User: A tyrosine sits on a helix of my target, a HEPN domain-containing protein from Poribacteria bacterium, near a row of arginines. How do replacements in a 68-residue minibinder fare there?

Target: MMLTWQQWMNKSQASMTAARNSLMAEDLAAAVSRAYFAAFQAVTGILIKRGDKPNPATGNWGHTGTQNQFTVLIRQIRSKQRRLRQARQHFRNLYLARPYADYGDDSIFTTNTVEQLVRQAGQVVSLMQRLIEDGDI

Starting binder: SIRAEIEAMTLPQLFLALILAISNLAAAIADEGAKEDSEEDKKENRKEIKDLIEAIKMLIDEIIKQLQ

This is the structural model for those sequences.
Amino acid sequence: MMLTWQQWMNKSQASMTAARNSLMAEDLAAAVSRAYFAAFQAVTGILIKRGDKPNPATGNWGHTGTQNQFTVLIRQIRSKQRRLRQARQHFRNLYLARPYADYGDDSIFTTNTVEQLVRQAGQVVSLMQRLIEDGDI
Amino acid sequence: SIRAEIEAMTLPQLFLALILAISNLAAAIADEGAKEDSEEDKKENRKEIKDLIEAIKMLIDEIIKQLQ
Repeated sequence: MMLTWQQWMNKSQASMTAARNSLMAEDLAAAVSRAYFAAFQAVTGILIKRGDKPNPATGNWGHTGTQNQFTVLIRQIRSKQRRLRQARQHFRNLYLARPYADYGDDSIFTTNTVEQLVRQAGQVVSLMQRLIEDGDI
Repeated sequence: SIRAEIEAMTLPQLFLALILAISNLAAAIADEGAKEDSEEDKKENRKEIKDLIEAIKMLIDEIIKQLQ
């Protein structure tokens, strides 16, 4: 059974809340990890809402596949182009930082870097919600 | 200040910041001159490219200093 686009968007909001809570607790690696998942989940929801078919075994495109599919998707949306390109780059930043949060030494992060990443995740999630609300998807 | 923040970083922190800055720069260069962008958006993108180049230079200079 595959998750609906709305279930993915709900997961994204929960992850976003967890990212902000982790940052307030100064758990920088947890904040980055949850921020990445918030963005990943929101983009996955958008791809499913458009009608794209994910890998049936997992219900998504994986980390790299989701990056690639989002890049293709935003080229097809005529509105909000600059914000969509910014969201693509924000999502890429989170993707690049994620392995260090999951497998690396927490000391690799500064608070300033993580605040920026959490803010960027919020911008990705907000924009995905706006695409749905405005009927762009 | 950004210089003070960079000078306070460890080598691992500097390399992560550099990876992110290079990725941001590559995206800003790829977006340069986008046909659908307003003139204001194009100005902001050129400023971003300039700021990223300056940040990358500072990051590299600090990395070199710490490796000496």

Advisor: The structures and binding effects are all model predictions, and experiments might disagree. The binder's second helix runs past that tyrosine, Y100, while its following loop and third helix face the arginines. Residues mentioned with numbers above 68 are the target's, and the rest are the binder's. Each step modifies the incumbent, the best design so far.

User: What does A27G do? A27 rests against Q89.

Advisor: It is expected to enhance affinity and is kept. Glycine only grazes Q89, E36 gains contact with Q81, and L20 leaves L96. Removing the methyl may let the helix settle differently.

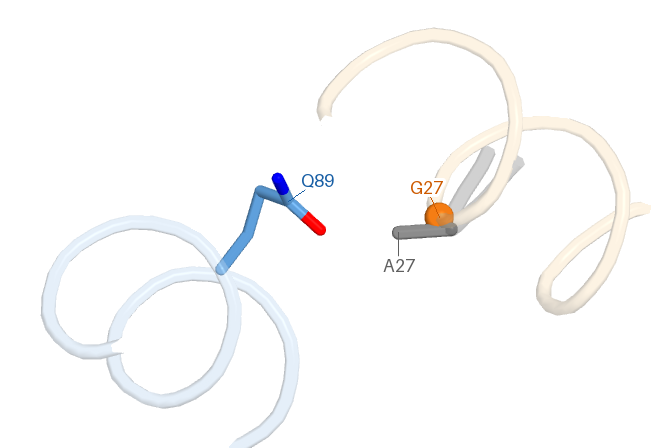
A27G beside Q89, with the old side chain gray, the new one orange and target residues blue. Dashes in these pictures mark polar contacts in a single prediction; the discussion ignores those that don't recur across predictions.

User: And L16M, where leucine nestles against Y100, I108 and F109?

Advisor: This is expected to be a stronger binder and becomes the incumbent. Methionine keeps those partners, and S23 gains a hydrogen bond to N93. A flexible, nonpolar chain plausibly suits this aromatic patch.

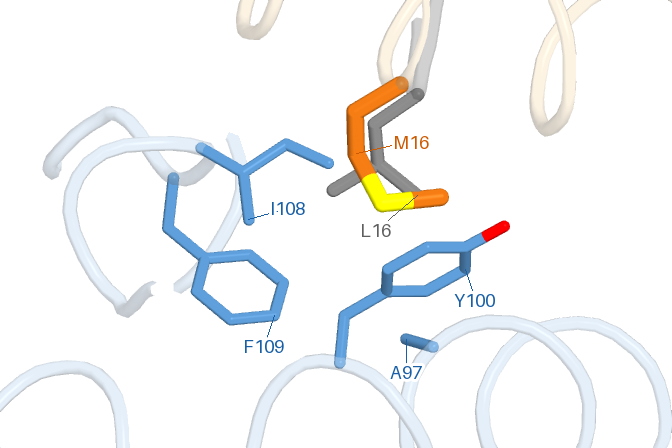
L16M with A97, Y100, I108 and F109.

User: Next is N24L/E36Y/D41Q. N24 hydrogen-bonds to Q89 and N93, E36 meets Q81 and R85, and D41 pairs with R82.

Advisor: The trio is expected to reduce affinity sharply, and no reliable binding arrangement emerges. Losing hydrogen bonds and salt bridges together could explain it.

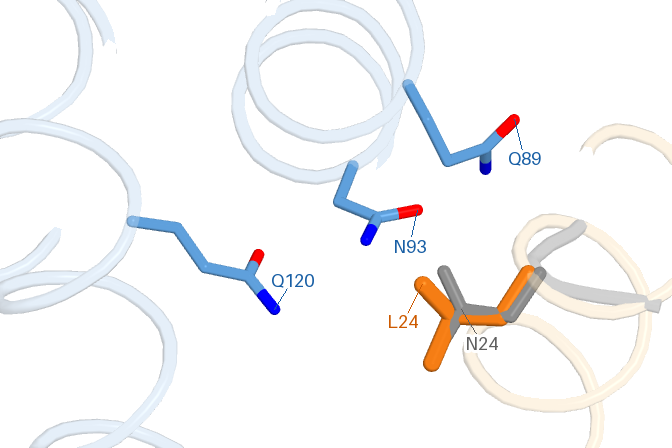
N24L, overlaid on the earlier pose, with Q89, N93 and Q120.

User: What about E39D, at a third-helix position with no lasting target contact?

Advisor: Predicted affinity is essentially unchanged, so the incumbent stays. Aspartate keeps the charge and likewise stays clear of the target.

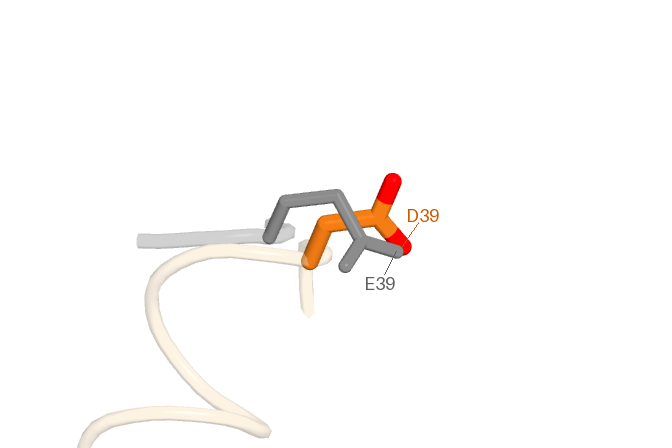
E39D, with no target residue near enough to draw.

User: How about E5F/I19E? E5 brushes N112, and I19 brushes L96 and Y100.

Advisor: The result is expected to be a much weaker binder. F5 makes no lasting contact, while E19 still skims L96 and Y100. Q13 and M16 lose interactions with F109, and N24 its bond to Q89. Charge beside a nonpolar patch may be costly, though neither replacement is tested alone.

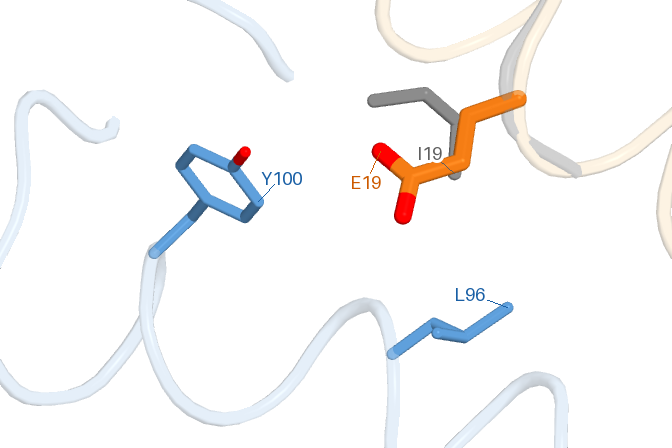
I19E beside L96 and Y100.

User: Consider Q13L. Q13 hydrogen-bonds to the backbone of S107 and F109 and lies against I108, F109 and T110.

Advisor: That is expected to reduce affinity. Leucine keeps the packing but has no amide to bond with the backbone, the likely cost. S23 also loses some of its hydrogen bonding.

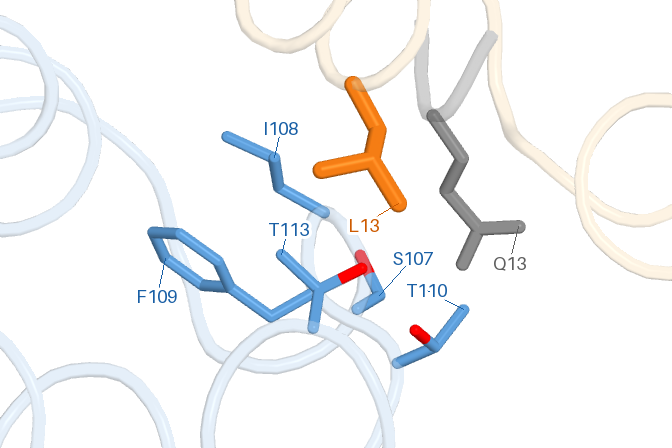
Q13L with S107, I108, F109, T110 and T113.

User: And E5R/E32Q? E5 grazes N112, and E32, in the loop, has no stable partner.

Advisor: Together they are expected to enhance affinity, and both carry forward. R5 lies more fully against N112, while Q32 remains free. The longer side chain may help, but so might shedding negative charge.

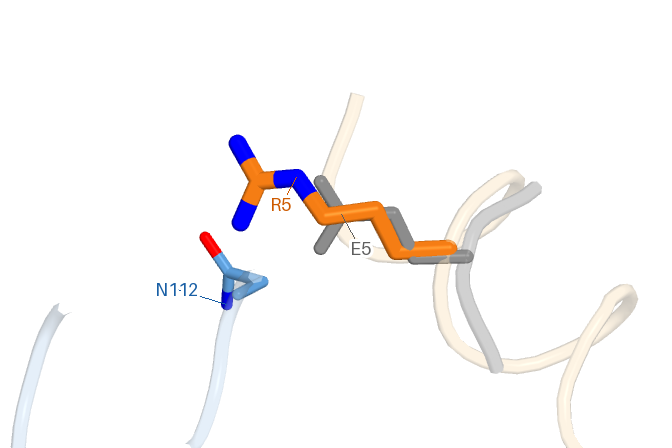
E5R beside N112.

User: What of E36D? In this incumbent, E36 holds no persistent contact.

Advisor: Affinity is expected to stay level, so it is not adopted. D36 forms a salt bridge with R85, but an exposed ion pair may gain little over contact with water.

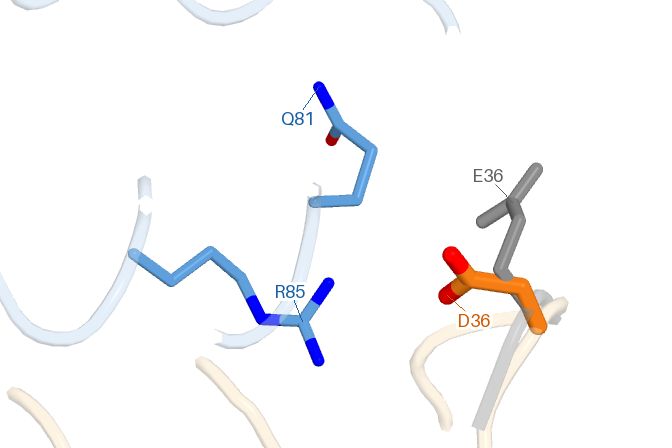
E36D with Q81 and R85.

User: Then R5E/M16L/E48K? R5 leans on N112, M16 on A97, Y100 and F109, and E48 on no target residue.

Advisor: Predicted binding is about the same, and the incumbent stands. E5 only brushes N112, L16 trades A97 for I108, and K48 stays unengaged. The contacts don't explain why undoing earlier replacements costs nothing here.

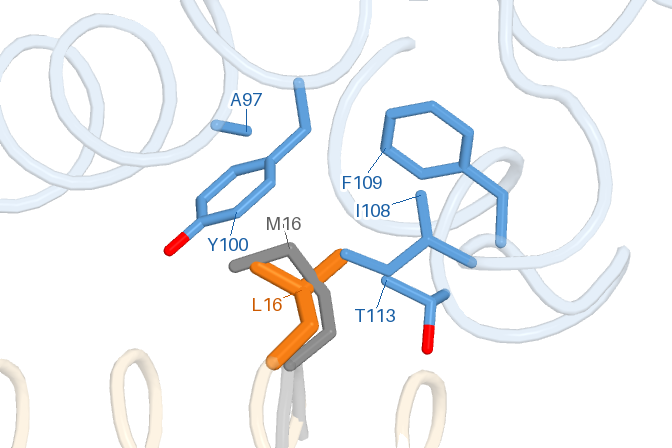
M16L with A97, Y100, I108, F109 and T113.

User: Take M16L/A34S/D41E. M16 has those same partners, A34 skims R85, and D41 forms a salt bridge with R82.

Advisor: This one is expected to be a weaker binder. L16 again swaps A97 for I108, and S34 hydrogen-bonds to R85. E41 still touches R82 but loses the bridge, so aspartate's shorter reach may fit better. The three effects can't be separated.

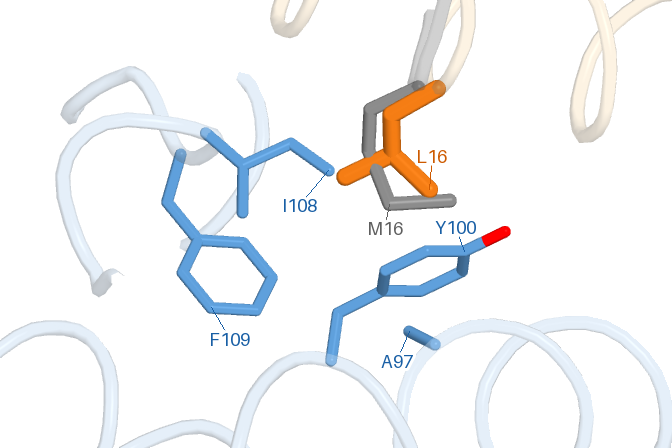
M16L with A97, Y100, I108 and F109.

User: How does R5F/Q13M/D37Q fare? R5 contacts N112, Q13 bonds to the S107 and F109 backbone, and D37 pairs with R85.

Advisor: It is expected to reduce affinity greatly. F5 still meets N112, but M13 only rests against I108 and T110, and Q37 hardly reaches R85. The missing backbone bonds echo Q13L, and the lost salt bridge may add to the cost.

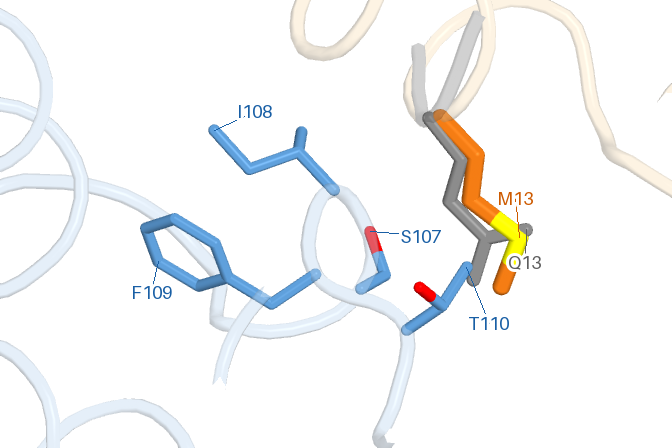
Q13M with S107, I108, F109 and T110.

User: And L20I/S23E? L20 sits against N93 and L117, and S23 hydrogen-bonds to Q89 and N93.

Advisor: The pair is expected to make a far weaker binder. I20 only skims N93, T113 and L117. E23 gains a salt bridge with R92 and contact with L96, but loses serine's side-chain bonds. Earlier branching at 20 and extra bulk at 23 may both spoil the fit.

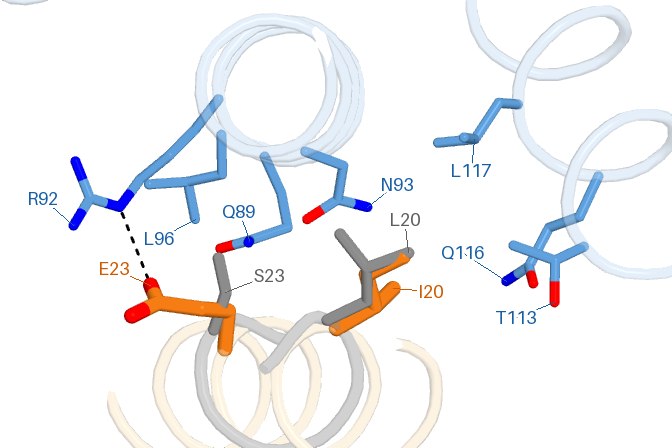
S23E and L20I with Q89, R92, N93, L96, T113, Q116 and L117.

User: What about L20A/D37N/E44K? Besides L20's packing, D37 pairs with R85 and E44 with R82.

Advisor: These are expected to reduce affinity steeply, leaving no dependable model of the complex. Alanine probably leaves a gap, asparagine lacks the charge, and lysine could repel R82.

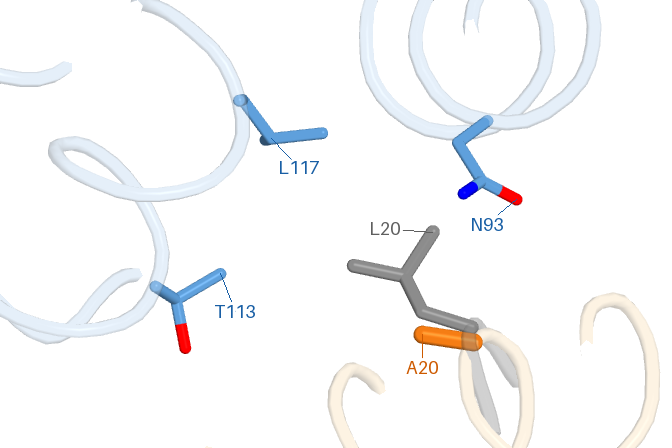
L20A, overlaid on the earlier pose, with N93, T113 and L117.

User: And M16Q alone, where methionine lies against A97, Y100 and F109?

Advisor: It is expected to be a much weaker binder, with no trustworthy placement on the target. Glutamine is similar in length, so its polarity is the likely problem.

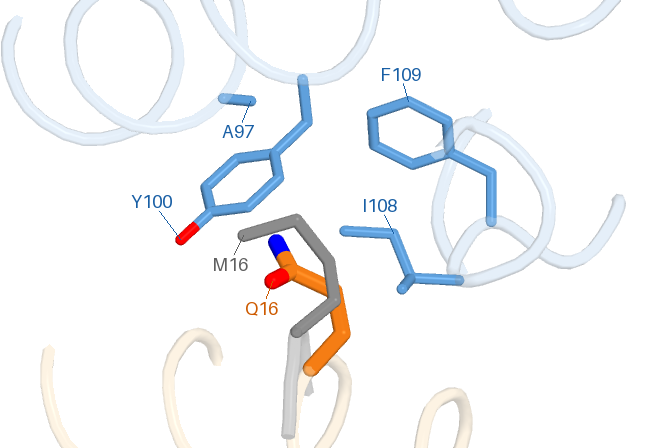
M16Q with A97, Y100, I108 and F109.

User: Consider M16V/L20S/N24Y, which alters the side chains facing Y100, L117 and Q89, respectively.

Advisor: This is expected to reduce affinity heavily, and how it would dock is uncertain. Valine and serine may be too short to fill their places, and tyrosine too bulky to replace asparagine.

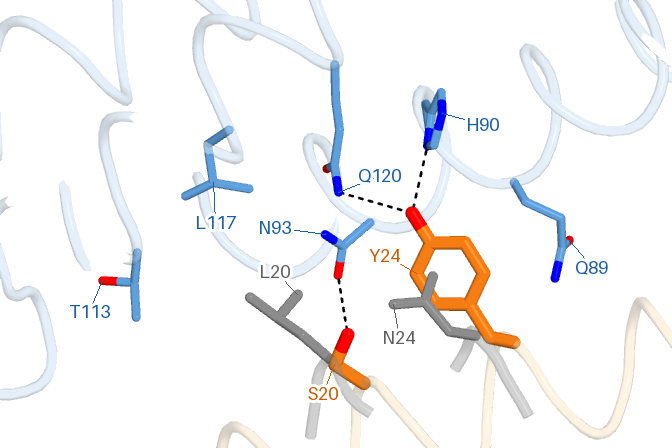
N24Y and L20S with Q89, H90, N93, T113, L117 and Q120.

User: What does M16L/A17P/E48K do? M16 contacts A97, Y100 and F109, while A17 and E48 have no regular partners.

Advisor: The combination is expected to be a stronger binder and takes over as incumbent. L16 keeps methionine's partners and adds T113, which P17 grazes. K48 stays free, and I19 settles against L96 and Y100. Proline usually strains a helix but may reshape this one usefully, though no variant isolates it.

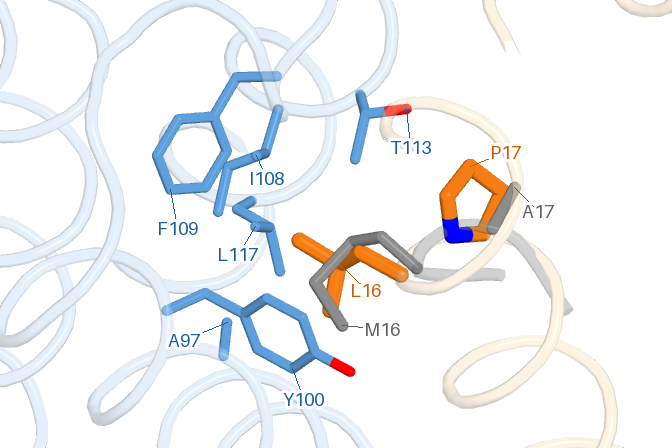
M16L and A17P with A97, Y100, I108, F109, T113 and L117.

User: And F15L? F15 lightly touches Y100.

Advisor: Affinity is expected to hold steady, so F15 stays. Leucine sits more snugly against Y100, but S23 loses its bond to N93, perhaps offsetting that.

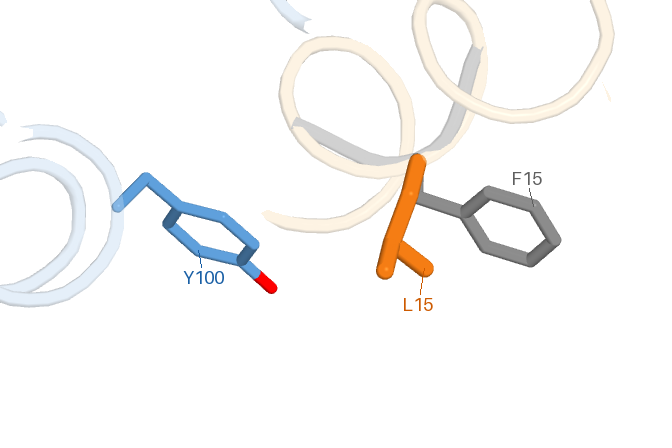
F15L beside Y100.

User: How about P12M/N24H? P12 rests against I108, and N24 hydrogen-bonds to Q89 and N93.

Advisor: They are expected to reduce affinity substantially. M12 only brushes I108, and H24 touches Q89 without either bond. Q13, L16 and I19 also lose packing, suggesting that the larger side chains unseat the helix.

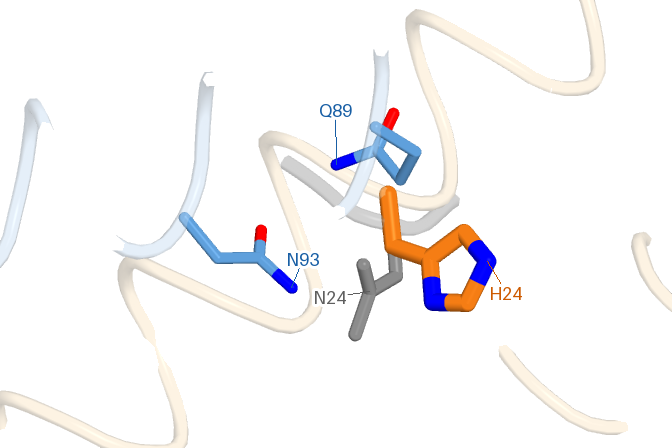
N24H with Q89 and N93.

User: And S23P/E36K? S23 bonds to Q89 and N93, and E36 now lies against Q81.

Advisor: That design is expected to be a far weaker binder. P23 merely grazes Q89, R92 and L96, K36 brings positive charge near R78, and Q13 loses its bond to S107. Lost hydrogen bonds and repulsion could both contribute.

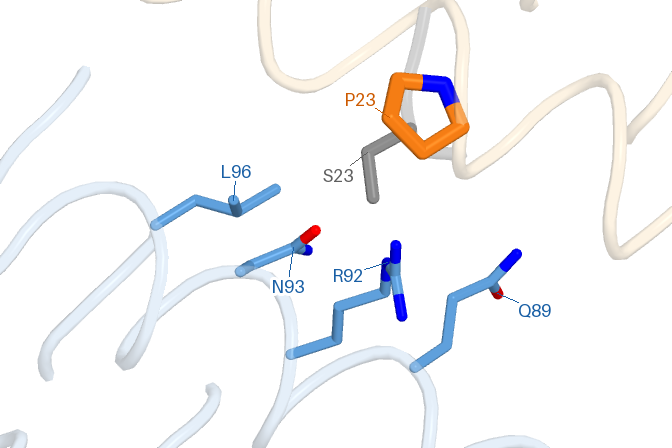
S23P with Q89, R92, N93 and L96.

User: Which design is best overall?

Advisor: The one carrying E5R/A17P/A27G/E32Q/E48K, with leucine restored at 16. It is expected to be a much stronger binder than the start, and its interface is predicted with confidence.

Final binder: SIRARIEAMTLPQLFLPLILAISNLAGAIADQGAKEDSEEDKKENRKKIKDLIEAIKMLIDEIIKQLQ

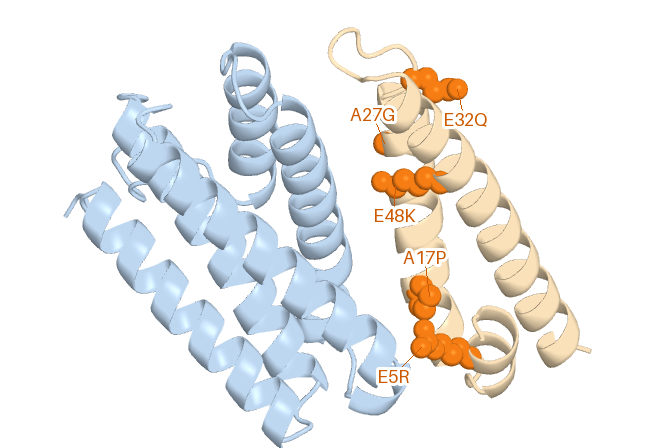
The final complex, with the target pale blue, the binder pale orange and side chains that differ from the start as orange spheres.

User: So what does this target want from a binder?

Advisor: The predictions favor a nonpolar center on the second helix: leucine or methionine at 16 against Y100 and F109, isoleucine at 19 by L96, and leucine at 20 against N93 and L117. Hydrogen bonds flank it, from Q13 to the S107 and F109 backbone, and from compact S23 and N24 to Q89 and N93. Glycine suits 27, and acidic D31, D37 and D41 complement R85 and R82.

Single replacements argue against a polar side chain at 16 or losing the amide at 13. Combined ones suggest, less firmly, avoiding charge at 19, smaller residues at 20, bulk at 23 or 24, and positive charge facing the arginines.